# A helical minibinder against a DUF3791 protein

The starting design lays two helices and their connecting loop against a DUF3791 domain-containing protein from Bacillota. Every structure and effect here is computed, and none is measured.

Target sequence: MNKKSEIVFMQVRLLRLASEEWHMPIQKVNILFDQYGILKFIEDCYDVFHMEGDYAVFDEIKTLLKNKGVDVSAEII

Starting binder: SELREEIEKIAEVLEKMEEKLEEFEKDLEELKKSGDEEAQETLVKLGSEVIKEFQEQMETLEKRVERLEKELN

Predicted structure:
Amino acid sequence: MNKKSEIVFMQVRLLRLASEEWHMPIQKVNILFDQYGILKFIEDCYDVFHMEGDYAVFDEIKTLLKNKGVDVSAEII
Amino acid sequence: SELREEIEKIAEVLEKMEEKLEEFEKDLEELKKSGDEEAQETLVKLGSEVIKEFQEQMETLEKRVERLEKELN
């Protein structure tokens, strides 16, 4: 499978993982990820991220959002 | 035998690809239900292309298994 497809698979997997972890509808997670460039972040870092595992990638995403001043707890429910 | 091992390896890859595709399709359908347009539209369009490409790859592997099974028999 080509790299473009693998990136999209990872992007959707992380949307689902964040949706489950934050109890947030996946549509809202997608808006949040797009707003803060998370989908592009995953794309740009794919060569490293595909070797780490999804929970490690999610930790990187949480760190990035925290550094941008995003409080995800304000978005839950 | 090496041929039998190759068939089994490809079959395992196909099974994982089917599971991955099913999960992806479920998540993509959920994203399509959203009313939010720009972010959803791009990802849904790319996802549809990914599904087609993945299905073509699975079909290629299925044909390879069929060919190898004929060689075994």

The binder's Phe24, Leu43 and Val50 cover a hydrophobic patch formed by target Val8, Phe9 and Val12, while its Asp27 pairs with target Arg16. Each design edits the incumbent, the best binder so far.

## The first helix and its neighbours

Design 1. Lys20, in the binder's first helix, rests on target Phe9. What happens to binding with p.Lys20Phe?

Prediction: It weakens, and no reliable pose emerges. A rigid ring may fit this edge less well than a flexible, charged chain.

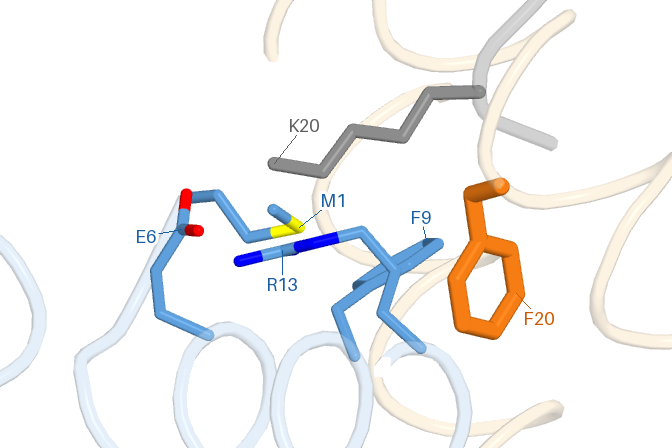
p.Lys20Phe overlaid on the earlier pose near target Glu6 and Phe9, with the old side chain gray, the new orange and target residues blue. In every panel, a dashed line is a polar contact in that particular model; the text counts only contacts that most of the models share.

Design 2. Leu31 touches target Ile26 and Asn30, and loop residue Ser34 touches target Gln27. Is binding lost with p.Leu31Val and p.Ser34Gln?

Prediction: Yes, it declines, and the pose is uncertain. Valine may fall short of the target, though either edit could be responsible.

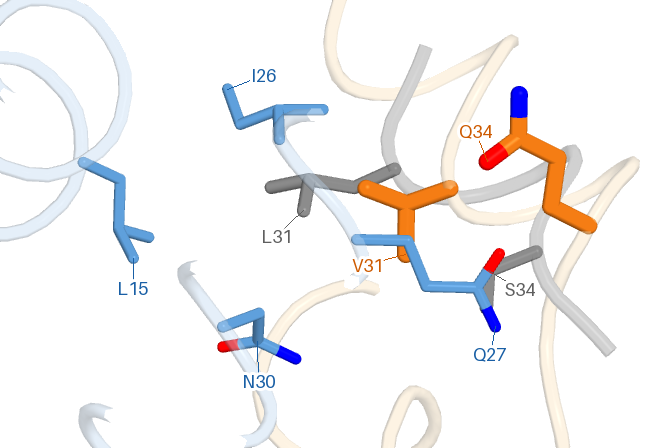
p.Leu31Val and p.Ser34Gln near target Ile26, Gln27 and Asn30.

Design 3. Gln57, in the second helix, lies against target Met1 and hydrogen-bonds to its backbone. Is binding gained or reduced with p.Gln57Thr?

Prediction: Reduced, with no dependable pose. Short, beta-branched threonine may suit this helical position poorly.

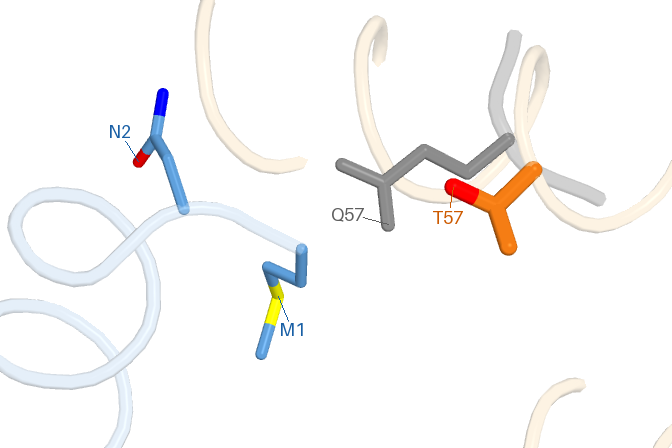
p.Gln57Thr near target Met1 and Asn2.

Design 4. Phe24 covers the hydrophobic patch. Ala39 grazes target Asn30 and Asp34, and Leu46 grazes target Lys4 and Val8. Are p.Phe24Asn, p.Ala39Leu and p.Leu46Gly bad news for binding?

Prediction: Yes, it weakens, and the model cannot place the binder confidently. Polar asparagine on the patch and helix-loosening glycine are both plausible causes.

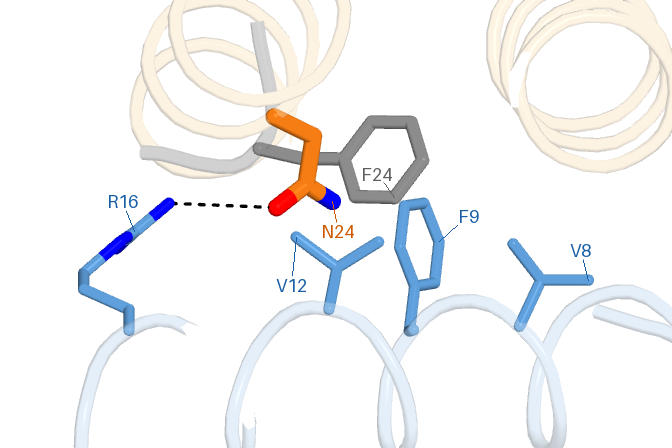
p.Phe24Asn near target Val8, Phe9 and Val12.

## The target's amino terminus and hydrophobic patch

Design 5. Glu19 has no lasting target contact, and Gln57 hydrogen-bonds to target Met1. What happens with p.Glu19Arg and p.Gln57Glu?

Prediction: Binding improves, and this becomes the incumbent. Arg19 makes no steady contact and Glu57 only brushes Met1, so the contacts leave the gain unexplained.

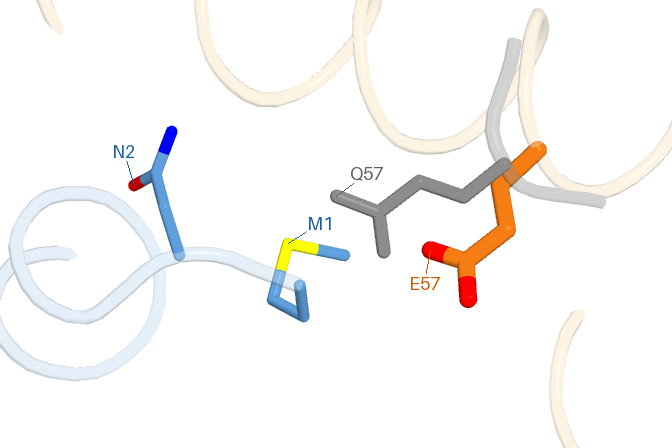
p.Gln57Glu near target Met1 and Asn2.

Design 6. Leu43 touches target Val12, Val50 sits on target Ser5, Val8 and Phe9, and Glu57 brushes target Met1. Is binding lost with p.Leu43Asn, p.Val50Ile and p.Glu57Leu?

Prediction: Yes, it falls sharply, leaving no trustworthy pose. Asparagine may forfeit hydrophobic packing, and isoleucine may crowd the patch.

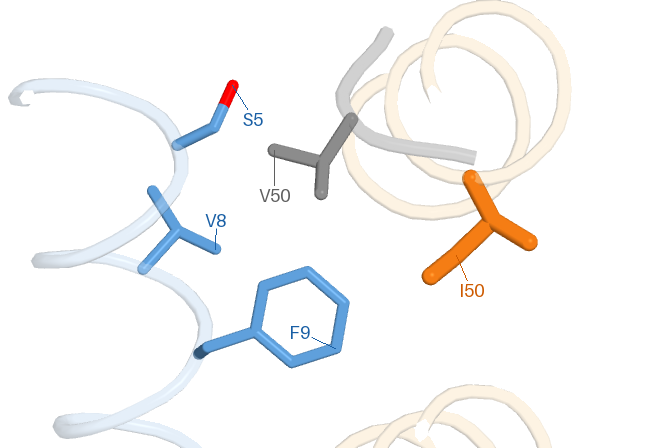
p.Val50Ile overlaid on the earlier pose near target Ser5, Val8 and Phe9.

Design 7. Ser34 touches target Gln27, Ala39 grazes target Asn30 and Asp34, and Glu53 hydrogen-bonds to target Asn2 and Ser5. Is binding gained or reduced with p.Ser34Ala, p.Ala39Glu and p.Glu53Tyr?

Prediction: Greatly reduced, with an uncertain pose. Possible causes include lost hydrogen bonds and repulsion between Glu39 and target Asp34.

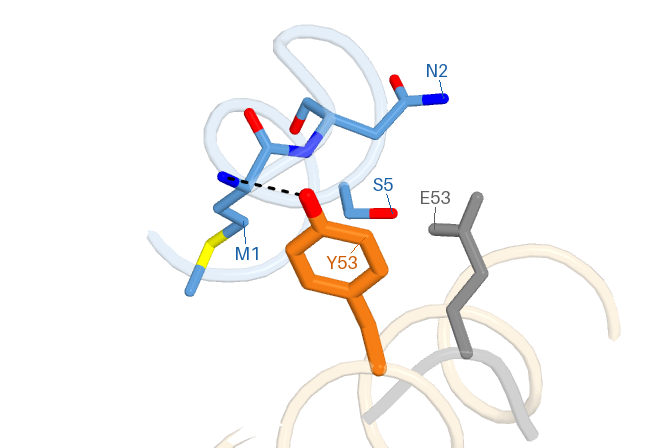
p.Glu53Tyr near target Asn2 and Ser5.

Design 8. Phe24 covers the patch, and Glu53 bonds to target Asn2 and Ser5. Are p.Phe24Tyr and p.Glu53Leu bad news?

Prediction: Yes, binding is much weaker, and no pose is convincing. Tyrosine may bury a hydroxyl among nonpolar groups, while leucine's side chain cannot hydrogen-bond.

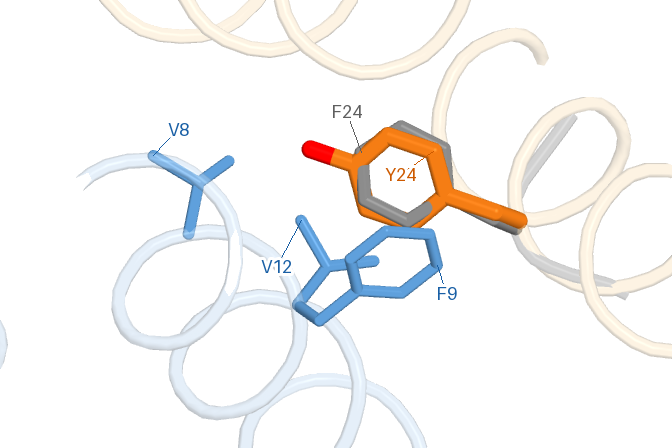
p.Phe24Tyr overlaid on the earlier pose near target Val8, Phe9 and Val12.

## Around the binder's loop

Design 9. Leu31 now nestles against target Leu15, Ile26 and Asn30, while Glu57 skims target Met1. What happens with p.Leu31Tyr and p.Glu57Gln?

Prediction: Binding drops steeply, without a reliable pose. Tyrosine may be too bulky here, but restoring Gln57 also undoes part of design 5.

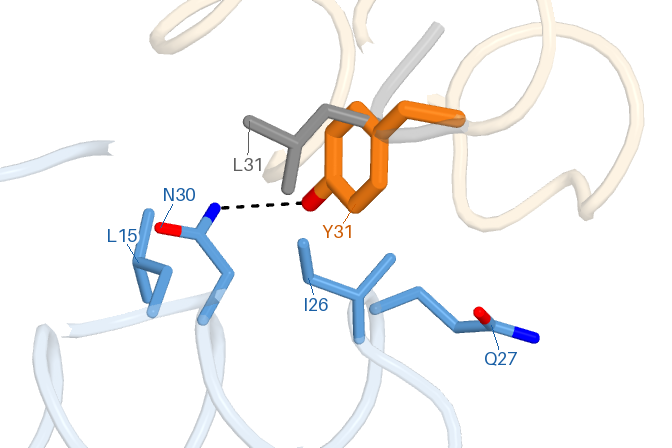
p.Leu31Tyr near target Leu15, Ile26 and Asn30.

Design 10. Loop residue Glu37 just reaches target Ile31, and Leu43 contacts target Val12. Is binding lost with p.Glu37Asn and p.Leu43Ile?

Prediction: No, it improves greatly, and both edits are kept. Each residue retains its predecessor's contact, so the cause is unclear. Isoleucine may fit more snugly, or asparagine may settle the loop.

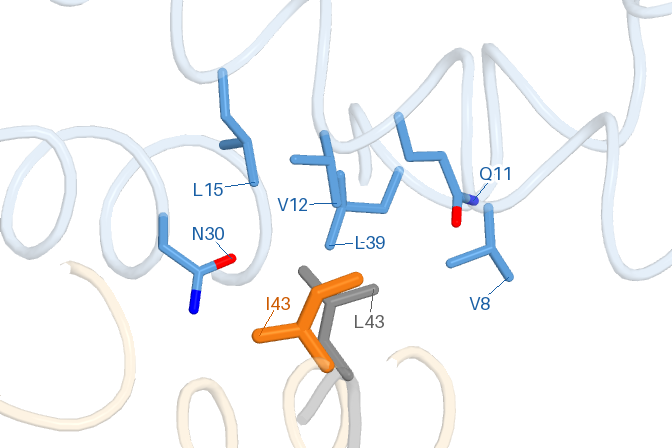
p.Leu43Ile near target Val12, Leu15 and Asn30.

Design 11. Thr42, in the second helix, has no steady partner on the target. Is binding gained or reduced with p.Thr42Arg?

Prediction: Gained, giving a new incumbent. Arg42 forms a salt bridge with target Asp34, probably because its long, positive side chain spans a gap that threonine cannot.

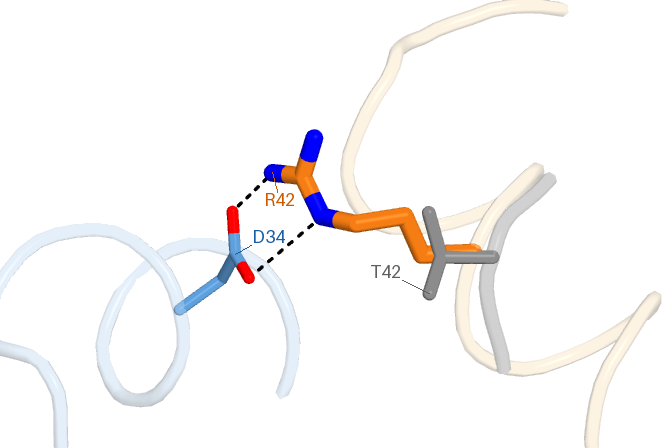
p.Thr42Arg near target Asp34.

## The patch and its charged border

Design 12. Lys20 now pairs with target Glu6 and touches target Phe9. Val50 rests on target Ser5, Val8 and Phe9, and Phe54 on target Met1 and Phe9. Are p.Lys20Glu, p.Val50Ala and p.Phe54Arg bad news?

Prediction: No, binding improves, and all three join the incumbent. Arg54 takes over the Glu6 salt bridge while lying against Phe9, which Glu20 only grazes. Ala50 keeps valine's partners. Arginine seems suited to this mixed acidic and aromatic surface, though no edit is isolated.

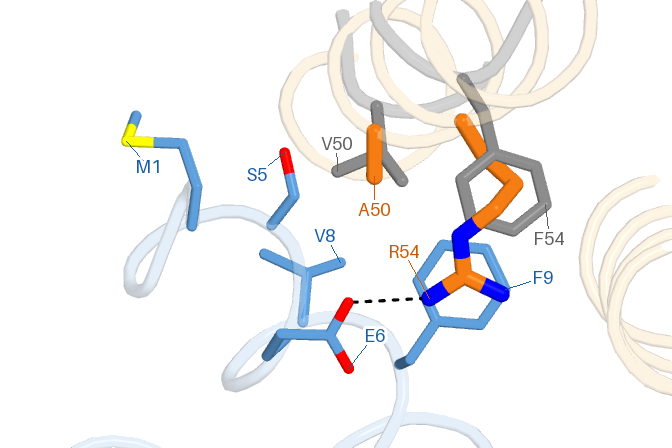
p.Val50Ala and p.Phe54Arg near target Ser5, Glu6, Val8 and Phe9.

Design 13. The binder's Lys16 has no steady contact, Phe24 covers the patch, and Leu46 touches target Val8. What happens with p.Lys16Arg, p.Phe24Leu and p.Leu46Ala?

Prediction: Binding is roughly unchanged, so the incumbent stays. Position 16 remains unengaged, Ala46 still reaches Val8, and Leu24 loses Val8 but keeps target Phe9 and Val12. New packing of Glu20 on Phe9 and Ile43 on target Leu15 may compensate.

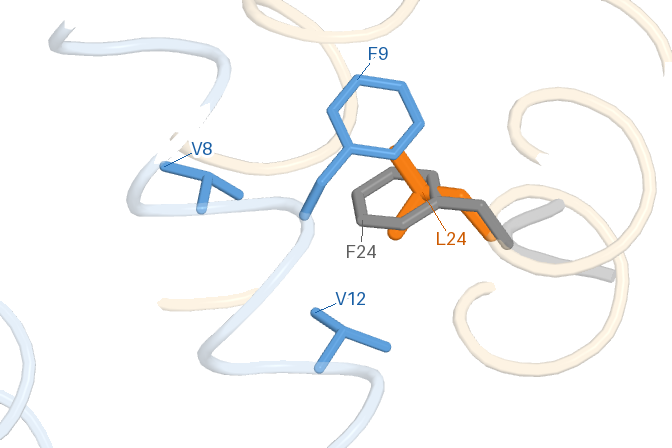
p.Phe24Leu near target Val8, Phe9 and Val12.

Design 14. Phe24 sits on the patch, and Gln55 has no regular target contact. Is binding lost with p.Phe24Leu and p.Gln55Glu?

Prediction: No, it is about level, and neither edit is kept. Leu24, Glu20 and Ile43 behave as in design 13. Glu55 finds no partner, which may explain why its charge is tolerated.

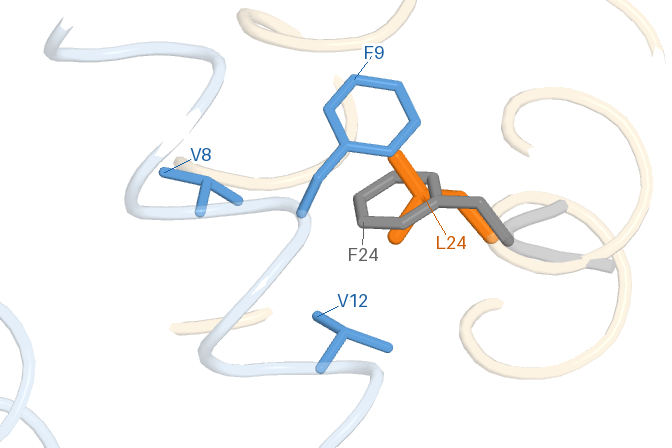
p.Phe24Leu beside target Val8, Phe9 and Val12.

Design 15. Glu30 now pairs with target Arg16, touches target Ile26 and makes a backbone hydrogen bond with target Gln27. Is binding gained or reduced with p.Glu30Asp?

Prediction: Neither, and the incumbent stands. The shorter Asp30 keeps only the hydrogen bond. The salt bridge seems dispensable, perhaps because Asp27 also serves Arg16.

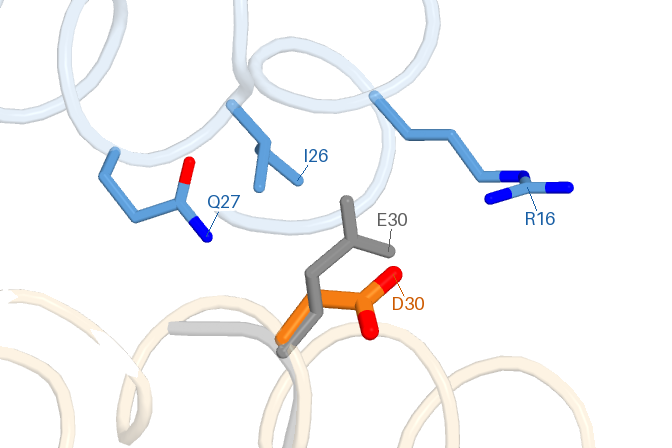
p.Glu30Asp near target Arg16, Ile26 and Gln27.

Design 16. Asp27 pairs with target Arg16 and touches target Val12 and Ile26. Ile43 contacts target Val12 and Asn30, and Arg54 engages target Glu6 and Phe9. Are p.Asp27Glu, p.Ile43Asn and p.Arg54Leu bad news?

Prediction: Yes, binding is far weaker, and the pose is unresolved. Glu27 may be too long, Asn43 is polar, and Leu54 cannot form a salt bridge. Any could contribute.

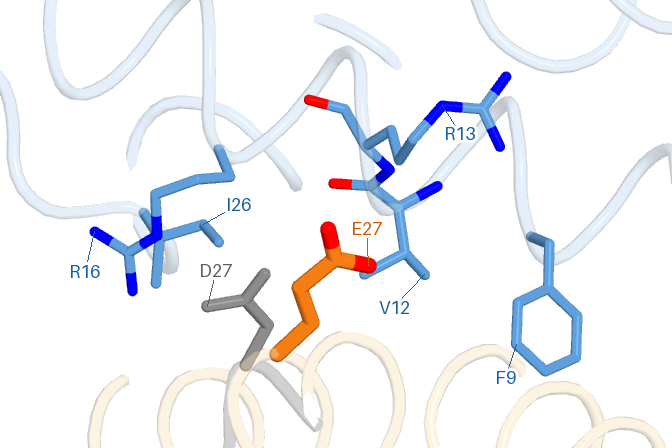
p.Asp27Glu overlaid on the earlier pose near target Val12, Arg16 and Ile26.

Design 17. Asn37 skims target Ile31, Leu46 touches target Val8, and Ala50 faces target Ser5, Val8 and Phe9. What happens with p.Asn37Tyr, p.Leu46Ile and p.Ala50Leu?

Prediction: Binding weakens greatly, with no dependable pose. Leu50 may prop the helices away from the target, echoing Ile50 in design 6, but neither is tested alone.

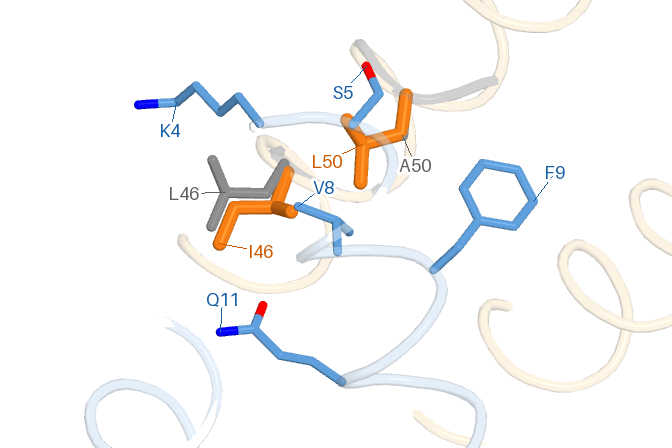
p.Ala50Leu and p.Leu46Ile overlaid on the earlier pose near target Ser5, Val8 and Phe9.

Design 18. Phe24 contacts target Val8, Phe9 and Val12. Is binding lost with p.Phe24Leu alone?

Prediction: No, it is preserved, and the incumbent remains. Leu24 again gives up Val8, while Glu20 gains target Phe9 and Ile43 gains target Leu15. Nonpolar character seems to matter more here than an aromatic ring.

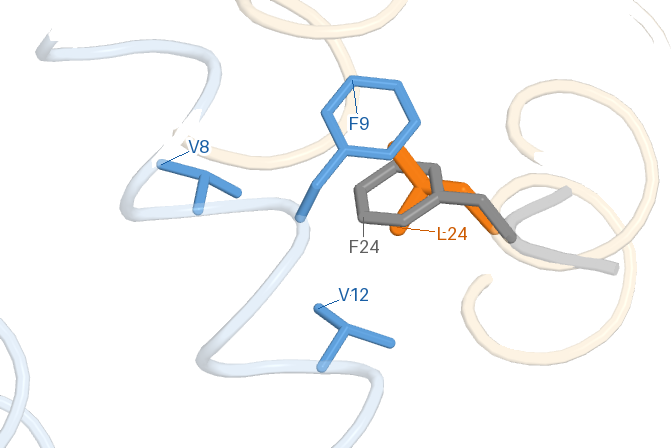
p.Phe24Leu against target Val8, Phe9 and Val12.

## The whole interface

Design 12 is the best overall, with a confidently modelled interface and much better predicted binding than the start. It carries p.Glu19Arg, p.Lys20Glu, p.Glu37Asn, p.Thr42Arg, p.Leu43Ile, p.Val50Ala, p.Phe54Arg and p.Gln57Glu.

Final binder: SELREEIEKIAEVLEKMERELEEFEKDLEELKKSGDNEAQERIVKLGSEAIKERQEEMETLEKRVERLEKELN

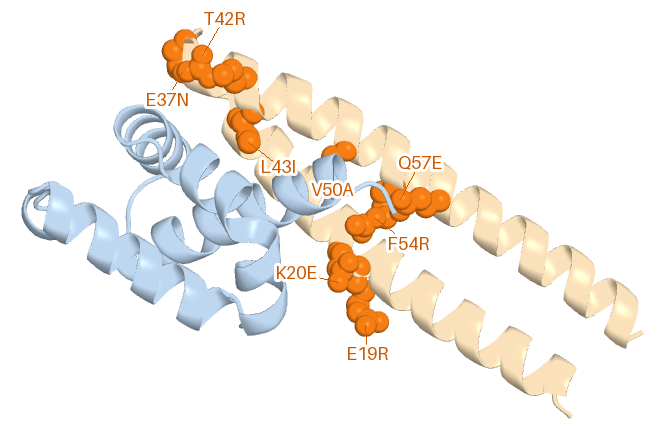
The final complex, with the target pale blue, the binder pale orange and side chains that differ from the start as orange spheres.

The predictions favor nonpolar cover for target Val8, Phe9 and Val12: phenylalanine or leucine at binder position 24, isoleucine at 43 and a small residue at 50. Beside these, Leu31 packs against target Ile26. Around this core they favor complementary polar groups, with the binder's Asp27 meeting target Arg16, Arg42 meeting Asp34, Arg54 meeting Glu6, and Glu53 hydrogen-bonding to Asn2. Of the adopted edits, only Arg42 shows its benefit alone.

They disfavor phenylalanine at binder position 20 and threonine at 57. Less certainly, because the edits come in groups, they argue against polar groups at 24 or 43, bulk at 31, 39 or 50, and giving up glutamate at 53.